The target is urease subunit beta from Prochlorococcus marinus: MSYLIPGELIPEDGFIELNKGRETTTLKVANTSDRPIQIGSHYHFFESNKGLEFDRKKSLGKRLDIPAGTAIRFEPGDQREVNLVPYAGDRKIFGFNGLINNSLQQ

The starting antibody Fv, numbered sequentially along each chain: VH: EVQLVQSGAEVKKPGESLKISCKGSGYDFIYRSIGWVRQMPGKGLEWMGIIYPKSSITRYSPSFQGQVTISADKSITTAYLQWSSLKASDTAMYYCARRTRVSESGVYDLWGQGTLVTVSS VL: DIVMTQTPLSSPVTLGQPASISCRSSQSLLYDDGTNDLSWLQQRPGQPPRLLIYEASNRASGVPDRFSGSGAGTDFTLKISRVEAEDVGVYYCMQNLEQPYTFGGGTKVEIK

Backbone model:
Amino acid sequence: MSYLIPGELIPEDGFIELNKGRETTTLKVANTSDRPIQIGSHYHFFESNKGLEFDRKKSLGKRLDIPAGTAIRFEPGDQREVNLVPYAGDRKIFGFNGLINNSLQQ
Amino acid sequence: EVQLVQSGAEVKKPGESLKISCKGSGYDFIYRSIGWVRQMPGKGLEWMGIIYPKSSITRYSPSFQGQVTISADKSITTAYLQWSSLKASDTAMYYCARRTRVSESGVYDLWGQGTLVTVSS
Amino acid sequence: DIVMTQTPLSSPVTLGQPASISCRSSQSLLYDDGTNDLSWLQQRPGQPPRLLIYEASNRASGVPDRFSGSGAGTDFTLKISRVEAEDVGVYYCMQNLEQPYTFGGGTKVEIK
Repeated sequence: MSYLIPGELIPEDGFIELNKGRETTTLKVANTSDRPIQIGSHYHFFESNKGLEFDRKKSLGKRLDIPAGTAIRFEPGDQREVNLVPYAGDRKIFGFNGLINNSLQQ
Repeated sequence: EVQLVQSGAEVKKPGESLKISCKGSGYDFIYRSIGWVRQMPGKGLEWMGIIYPKSSITRYSPSFQGQVTISADKSITTAYLQWSSLKASDTAMYYCARRTRVSESGVYDLWGQGTLVTVSS
Repeated sequence: DIVMTQTPLSSPVTLGQPASISCRSSQSLLYDDGTNDLSWLQQRPGQPPRLLIYEASNRASGVPDRFSGSGAGTDFTLKISRVEAEDVGVYYCMQNLEQPYTFGGGTKVEIK
């Protein structure tokens, strides 16, 4: 249960993940507002300005795969592909929902 | 000269289709969004939607979603507003407008002369 | 949708006297960069709308300095310091903070 599933990061059997080359998610992102939108390298992409349109579910727990301290600027009407990577850190399984709670222990 | 020139007035019957045009000239068309605005007789202004010509992305006001189609042809620097089946309530003046470069906000600094559409049985 | 409310509906003004038009939005028009995404448009009889003021207080190119805009957040004002015959028409505020963009109901300025 309990991992907030970003998708294919979880092997079929047991949660064995070794990411040395980084698993990336490629998204097509469009700025459909009339304002430029800039997203920095560390920002949680799921929470980015609503003027950016993309498959937002696939961005949960991820940031832009760009050098630290840099950013991507999306001009009004821009459409481009970006690569996202998961944040490093706790690999606790959390079924978008649950924690903990959660069934793994049970 | 920088301008938006719209197609001429139209007199139509309910159920007919219509495509009106807005030609931009004197500036780089693909880098400026074009919005469409309706003004019903004796009434105020209503934002209908927008197109970004470079990407062809469109967005519509909820009131107009599914009622009209906005499109553009980059090769002739022209945006379009289109109905598949007109209603008498579509009788109005229709304006196109271009997004400004003087501000990062989505301000319309250039307006076409308007296209009067009359739909009557 | 952001609702824009203009007052008055009609503003008859003696030639050479000031006019003042109010616009109120249902939510703040302040953007993260400190700008207020409020525009004022003028529509003379039989003509398309014309941009007068953008970002609440900046005059567009070619607009006489008798037009000024002020306000922030939810409350905005357009002032005409001395109304001239050519100022007759309908004035609209417009928010361009978020789509769908919305207009006030309009204020008709006329000479009495």

All structures and effects on binding described here are computed predictions, not laboratory measurements.

What happens when heavy-chain Y52F, R99G and S105P are combined with light-chain Y31D? Heavy-chain Y52 hydrogen-bonds to target T32, S33 and D34, R99 forms a salt bridge with target D34, and S105 grazes the same loop, while light-chain Y31 rests against target R35. Computed binding goes down, and no reliable pose emerges. Removing so many interactions at once probably leaves the target loop poorly held.

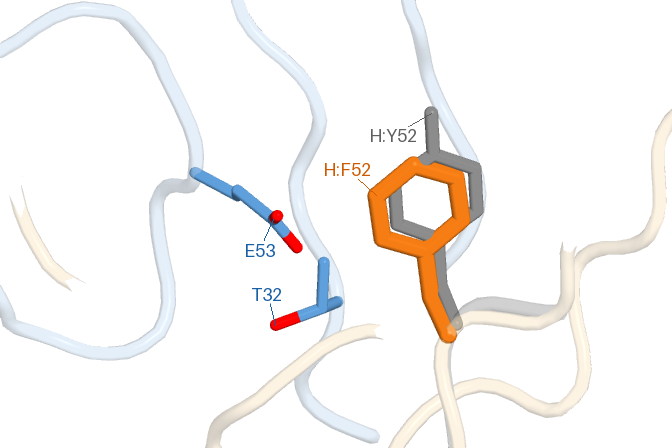
Heavy-chain Y52F with target T32 and E53, the old binder overlaid on the new pose (old side chain gray, new one orange, target residues blue). Each close-up shows one of several predicted models, with close polar atoms joined by dashes; the text counts only contacts that most of the models share.

What about light-chain Q99R alone? The glutamine only brushes target T32, S33 and D34. By the score, the design is about level with the parent sequence, the best so far, which stays in place. An arginine might pair with target D34, but the pose is too uncertain to say.

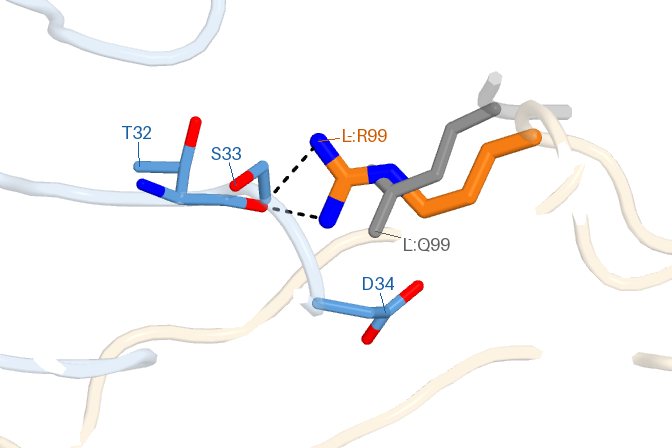
Light-chain Q99R beside target T32, S33 and D34.

How does heavy-chain Y108N fare, given that the tyrosine makes only glancing contact with target D34? The design is inferior by the score and cannot be placed with confidence. So faint a contact hardly explains this; perhaps the ring supports the antibody's own loops.

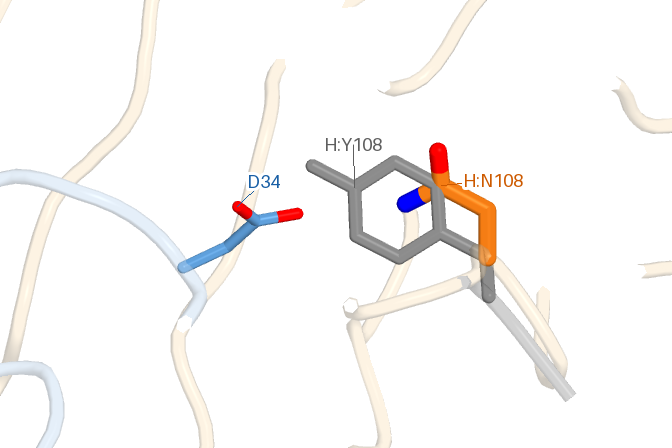
Heavy-chain Y108N near target D34.

What follows from heavy-chain I57Y and Y108R with light-chain T35E and Y101E? Heavy-chain I57 lies against target T32 and Y108 skims target D34, while light-chain T35 and Y101 hydrogen-bond to target R35 and D34, respectively. Computed binding falls, with no dependable pose. A glutamate beside target D34 could repel it, though the four changes cannot be separated.

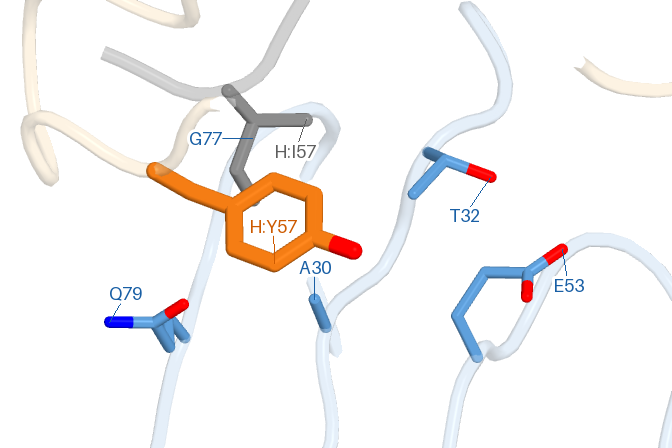
Heavy-chain I57Y among target A30, T32, E53, G77 and Q79.

And if the changes are heavy-chain Y52N and S105Y with light-chain Y31W and D37Q? Heavy-chain Y52 spans the target loops carrying T32 and P76, and S105 lightly touches target D34 and R35. Light-chain Y31 packs against target R35, and D37 forms a salt bridge with it. This design is inferior by the score, its pose unresolved. Losing both an aromatic ring and a charge pair is a plausible cause.

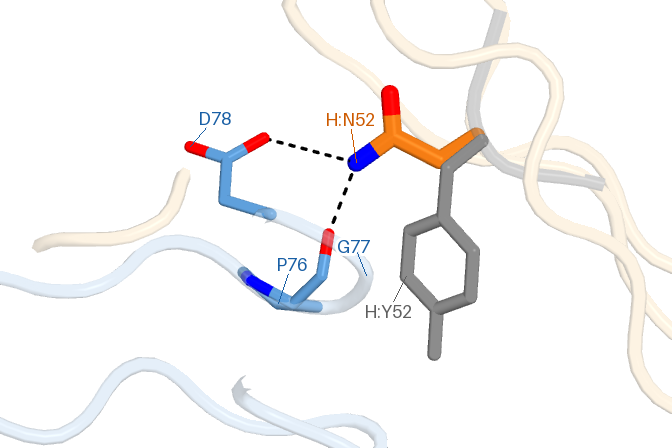
Heavy-chain Y52N with target P76, G77 and D78, the old binder overlaid on the new pose.

What do heavy-chain S33N, R99K and G106K do alongside light-chain Q99N? All four original residues surround target D34: heavy-chain S33 gives it a hydrogen bond, heavy-chain R99 a salt bridge, and the other two scarcely reach it. Computed binding goes down, and the placement is uncertain. Lysine keeps the charge but may miss arginine's hydrogen-bond geometry, and replacing the glycine could crowd the loop.

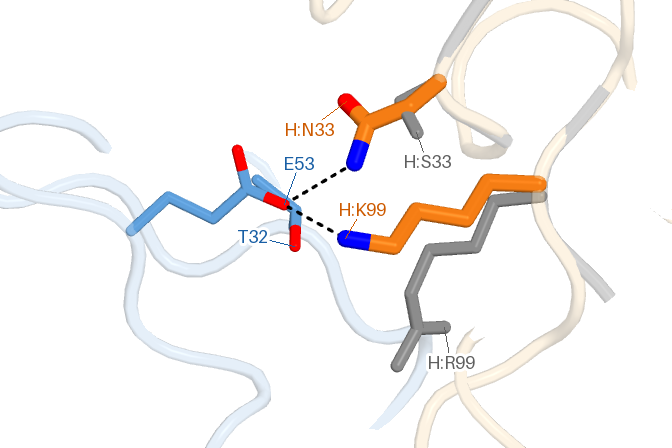
Heavy-chain R99K and S33N with target T32 and E53, the old binder superimposed on the new pose.

Where does light-chain D32E lead? This aspartate in CDR-L1, the first light-chain binding loop, has no lasting contact with the target. The design is superior by the score and becomes the parent sequence. The glutamate, one carbon longer, makes no steady contact either, so the contacts leave the gain unexplained.

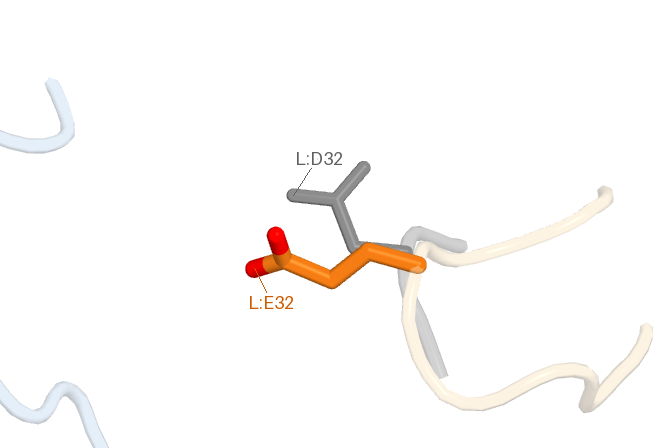
Light-chain D32E, with no target residue close enough to draw.

What of its neighbors, with light-chain Y31F and N36H? Light-chain Y31 leans on target R35, whereas N36 has no regular partner on the target. Computed binding drops steeply, and no trustworthy pose is found. Phenylalanine keeps the ring, so the tyrosine hydroxyl may matter, although the histidine could also disturb the loop.

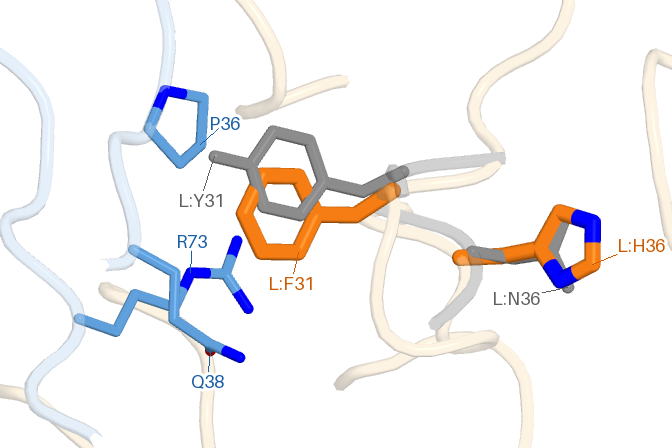
Light-chain Y31F and N36H with target P36, Q38 and R73, the old binder overlaid on the new pose.

What if light-chain Y31F is paired with heavy-chain S105P instead? The tyrosine packs against target R35, and the serine just reaches target D34 and R35. The design is far inferior by the score, again without a reliable pose. Two large losses sharing light-chain Y31F cast suspicion on the missing hydroxyl, though neither isolates it.

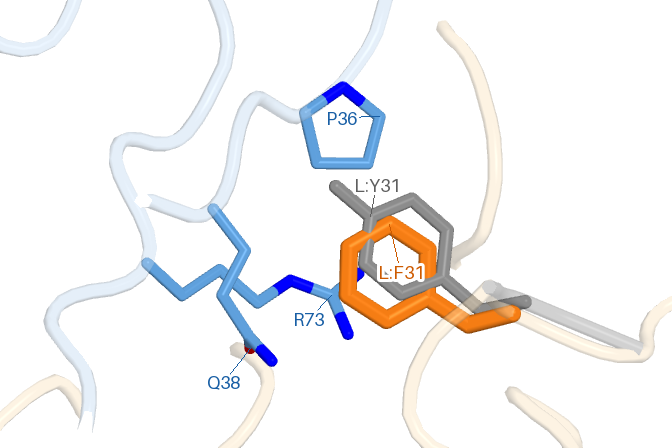
Light-chain Y31F with target P36, Q38 and R73, the old binder superimposed on the new pose.

How do heavy-chain Y52M, S55Y and S105Q fare with light-chain Y31Q? Heavy-chain Y52 engages target T32 through D34 as well as P76 and G77, S55 hydrogen-bonds to the backbone of target G77, and S105 grazes target D34 and R35. Light-chain Y31 sits against target R35. Computed binding goes far down, and the new contacts cannot be read with confidence. Flexible side chains probably replace the two rings poorly, and a tyrosine may not fit where the small serine meets the target backbone.

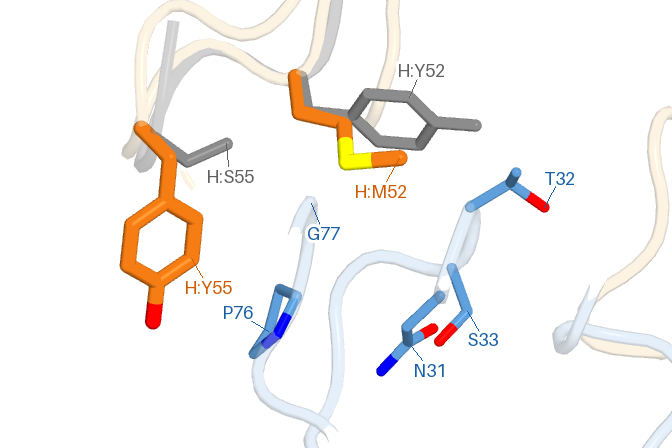
Heavy-chain Y52M and S55Y with target N31, T32, S33, P76 and G77, the old binder overlaid on the new pose.

What comes of heavy-chain Y52F and V102E? The tyrosine packs across both target loops and hydrogen-bonds to target T32, S33 and D34; the valine has no steady contact. Computed binding goes up, and both changes enter the parent sequence. Heavy-chain F52 keeps the packing without the hydrogen bonds, while E102 finds no steady partner. The ring thus seems to matter more than its hydroxyl here, but the contacts do not reveal which change brings the gain.

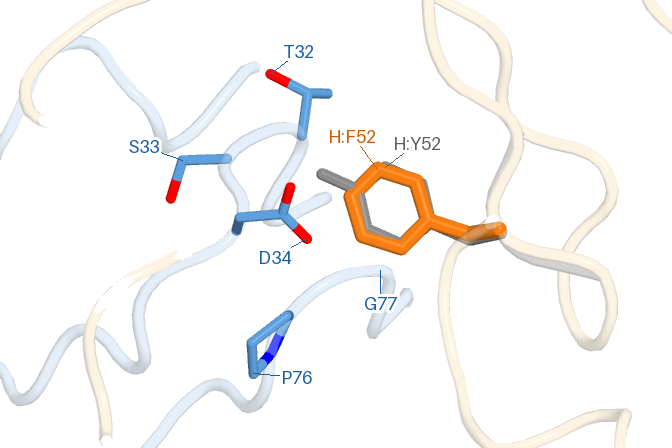
Heavy-chain Y52F against target T32, S33, D34, P76 and G77.

Now what about heavy-chain R99G and S105P with light-chain D37Y and Q99R? Heavy-chain R99 and light-chain D37 form salt bridges with target D34 and R35, respectively. Heavy-chain S105 brushes both target residues, and light-chain Q99 now hydrogen-bonds to the backbone of target T32. The design is superior by the score and takes over as the parent sequence.

The pose shifts. Light-chain R99 keeps the backbone bond and forms the salt bridge to target D34 that heavy-chain G99 cannot. Heavy-chain P105 packs against target D34 and P76, and light-chain Y37 against target R35. Meanwhile, heavy-chain S33 loses its bond to target D34, heavy-chain F52 leaves target T32 and S33, and heavy-chain E102 approaches the like charges of target E75 and D78. Since light-chain Q99R alone made little difference earlier, it may help only once the heavy-chain arginine makes way, though no single change can take the credit.

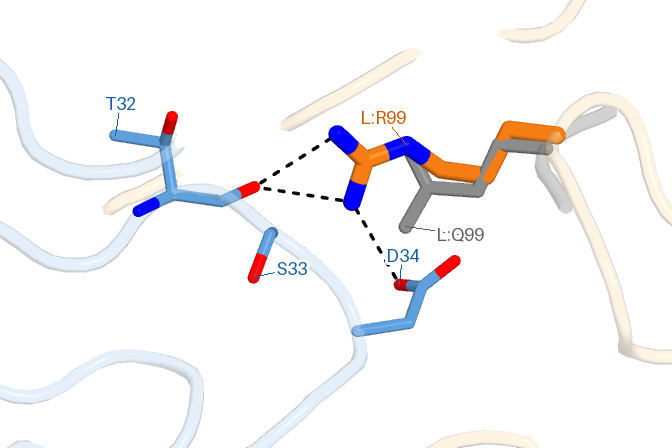
Light-chain Q99R with target T32, S33 and D34, the old binder overlaid on the new pose.

What does light-chain L97N do? The leucine hydrogen-bonds to target R35 through its own backbone. Computed binding is essentially unchanged, and the parent sequence stands. The asparagine makes the same bond, and heavy-chain S103 gains contact with target P36. A backbone interaction presumably depends little on which of these side chains is present.

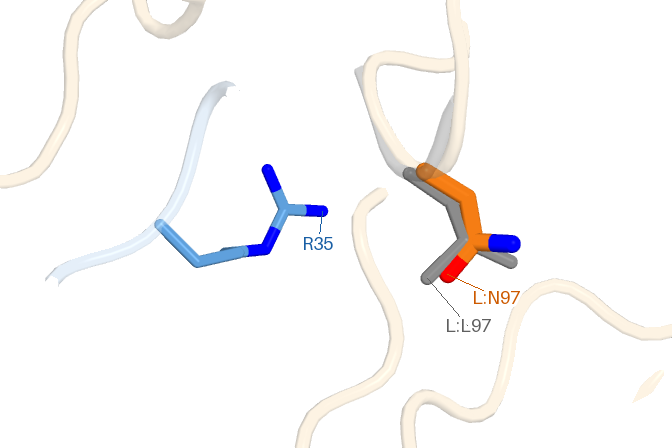
Light-chain L97N beside target R35.

How about heavy-chain I57L and S103Y? The isoleucine packs against target T32 and G77, and the serine skims target D34, P36, R73, E75 and P76. By the score, this design is far inferior. Heavy-chain L57 keeps target T32 but loses G77, heavy-chain Y103 settles on target E75 and P76, and heavy-chain E102 loses its contact with target E75 and its nearness to D78. Easing that repulsion is evidently not enough; the altered branching of leucine or the bulk of tyrosine may spoil the fit.

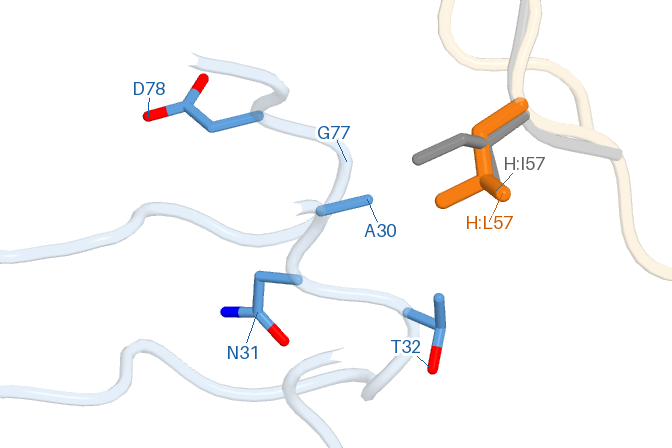
Heavy-chain I57L among target A30, N31, T32, G77 and D78.

What results from heavy-chain F52Y and T100L with light-chain E32N and Y37D? Heavy-chain F52 rests on target P76 and G77, light-chain Y37 rests on target R35, and the other two have no steady contact. The design roughly ties with the parent sequence and is not kept. Heavy-chain Y52 packs as the phenylalanine does, and light-chain D37 regains its salt bridge to target R35. However, light-chain R99 loses its bridge to target D34 and heavy-chain I57 leaves target T32, so gains and losses may cancel.

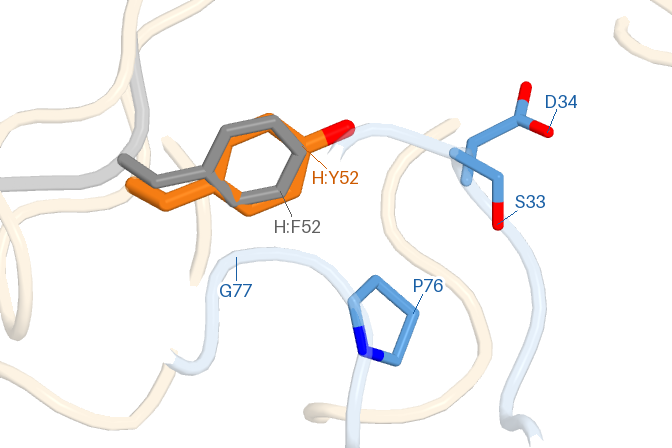
Heavy-chain F52Y near target S33, D34, P76 and G77.

What if heavy-chain F52Y comes with D28T, T100L and R101S on the same chain? Of the old residues, only the phenylalanine steadily touches the target, at P76 and G77. Computed binding holds about steady, so the parent sequence remains. Heavy-chain Y52 adds a hydrogen bond to target D34, heavy-chain R59 bonds to target T32, and heavy-chain S103 to target R73 and E75. These bonds may do little more than replace bonds to water.

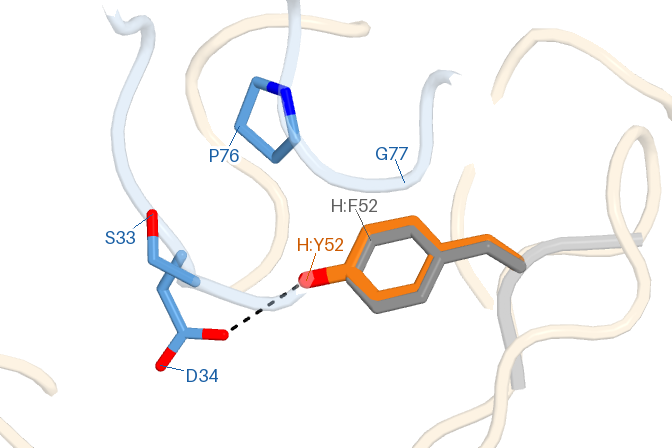
Heavy-chain F52Y alongside target S33, D34, P76 and G77.

How do heavy-chain I30T and F52Y fare with light-chain E32P and T35V? Heavy-chain F52 lies against target P76 and G77, while the other three have no persistent contact. The score is about the same, and the changes are not carried forward. The pose is different: heavy-chain Y52 moves onto target T32 and S33, heavy-chain T30 grazes target P76, and light-chain P32 meets target L99. A similar result from another pose suggests that the exact placement is not firmly settled.

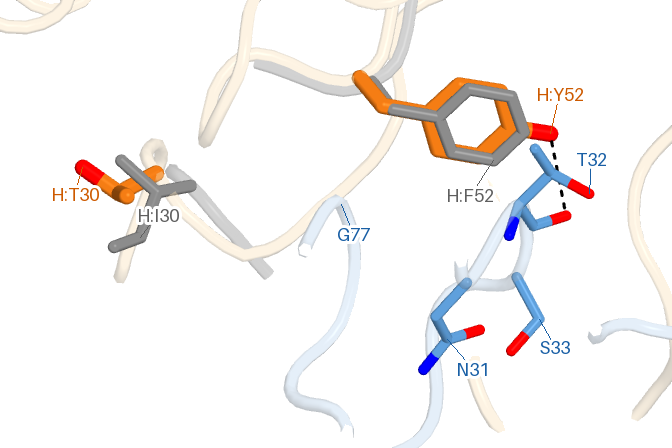
Heavy-chain F52Y and I30T with target N31, T32, S33 and G77, the old binder overlaid on the new pose.

The best design overall carries heavy-chain Y52F, R99G, V102E and S105P with light-chain D32E, D37Y and Q99R. It is far superior to the start by the score, and its interface is predicted with moderate confidence.

Its sequence: VH: EVQLVQSGAEVKKPGESLKISCKGSGYDFIYRSIGWVRQMPGKGLEWMGIIFPKSSITRYSPSFQGQVTISADKSITTAYLQWSSLKASDTAMYYCARGTRESEPGVYDLWGQGTLVTVSS VL: DIVMTQTPLSSPVTLGQPASISCRSSQSLLYEDGTNYLSWLQQRPGQPPRLLIYEASNRASGVPDRFSGSGAGTDFTLKISRVEAEDVGVYYCMQNLERPYTFGGGTKVEIK

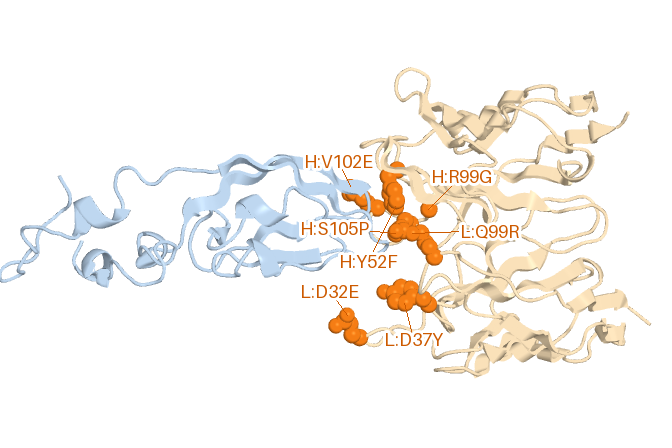
The whole final complex, with the target pale blue, the binder pale orange and the side chains that differ from the start as orange spheres.

So what does this target want from a binder? The predictions favor a close hold on target D34 and R35. Target D34 suits an arginine, here light-chain R99, supported by a hydrogen bond from light-chain Y101 and packing from heavy-chain P105. Target R35 suits a tyrosine at light-chain position 31, backbone hydrogen bonds from light-chain N96 and L97, and either a ring or an acid at light-chain position 37.

Around target P76 and G77, the predictions favor phenylalanine or tyrosine at heavy-chain position 52, the small heavy-chain S55 for the backbone bond, and heavy-chain I57 reaching across to target T32. Heavy-chain R59 adds a salt bridge to target E53.

The predictions disfavor asparagine in place of heavy-chain Y108. They also disfavor every design that replaces light-chain Y31 or Y101, replaces heavy-chain I57, or removes the ring at heavy-chain position 52, although those changes always come with others. Extra hydrogen bonds alone are no assurance of stronger predicted binding.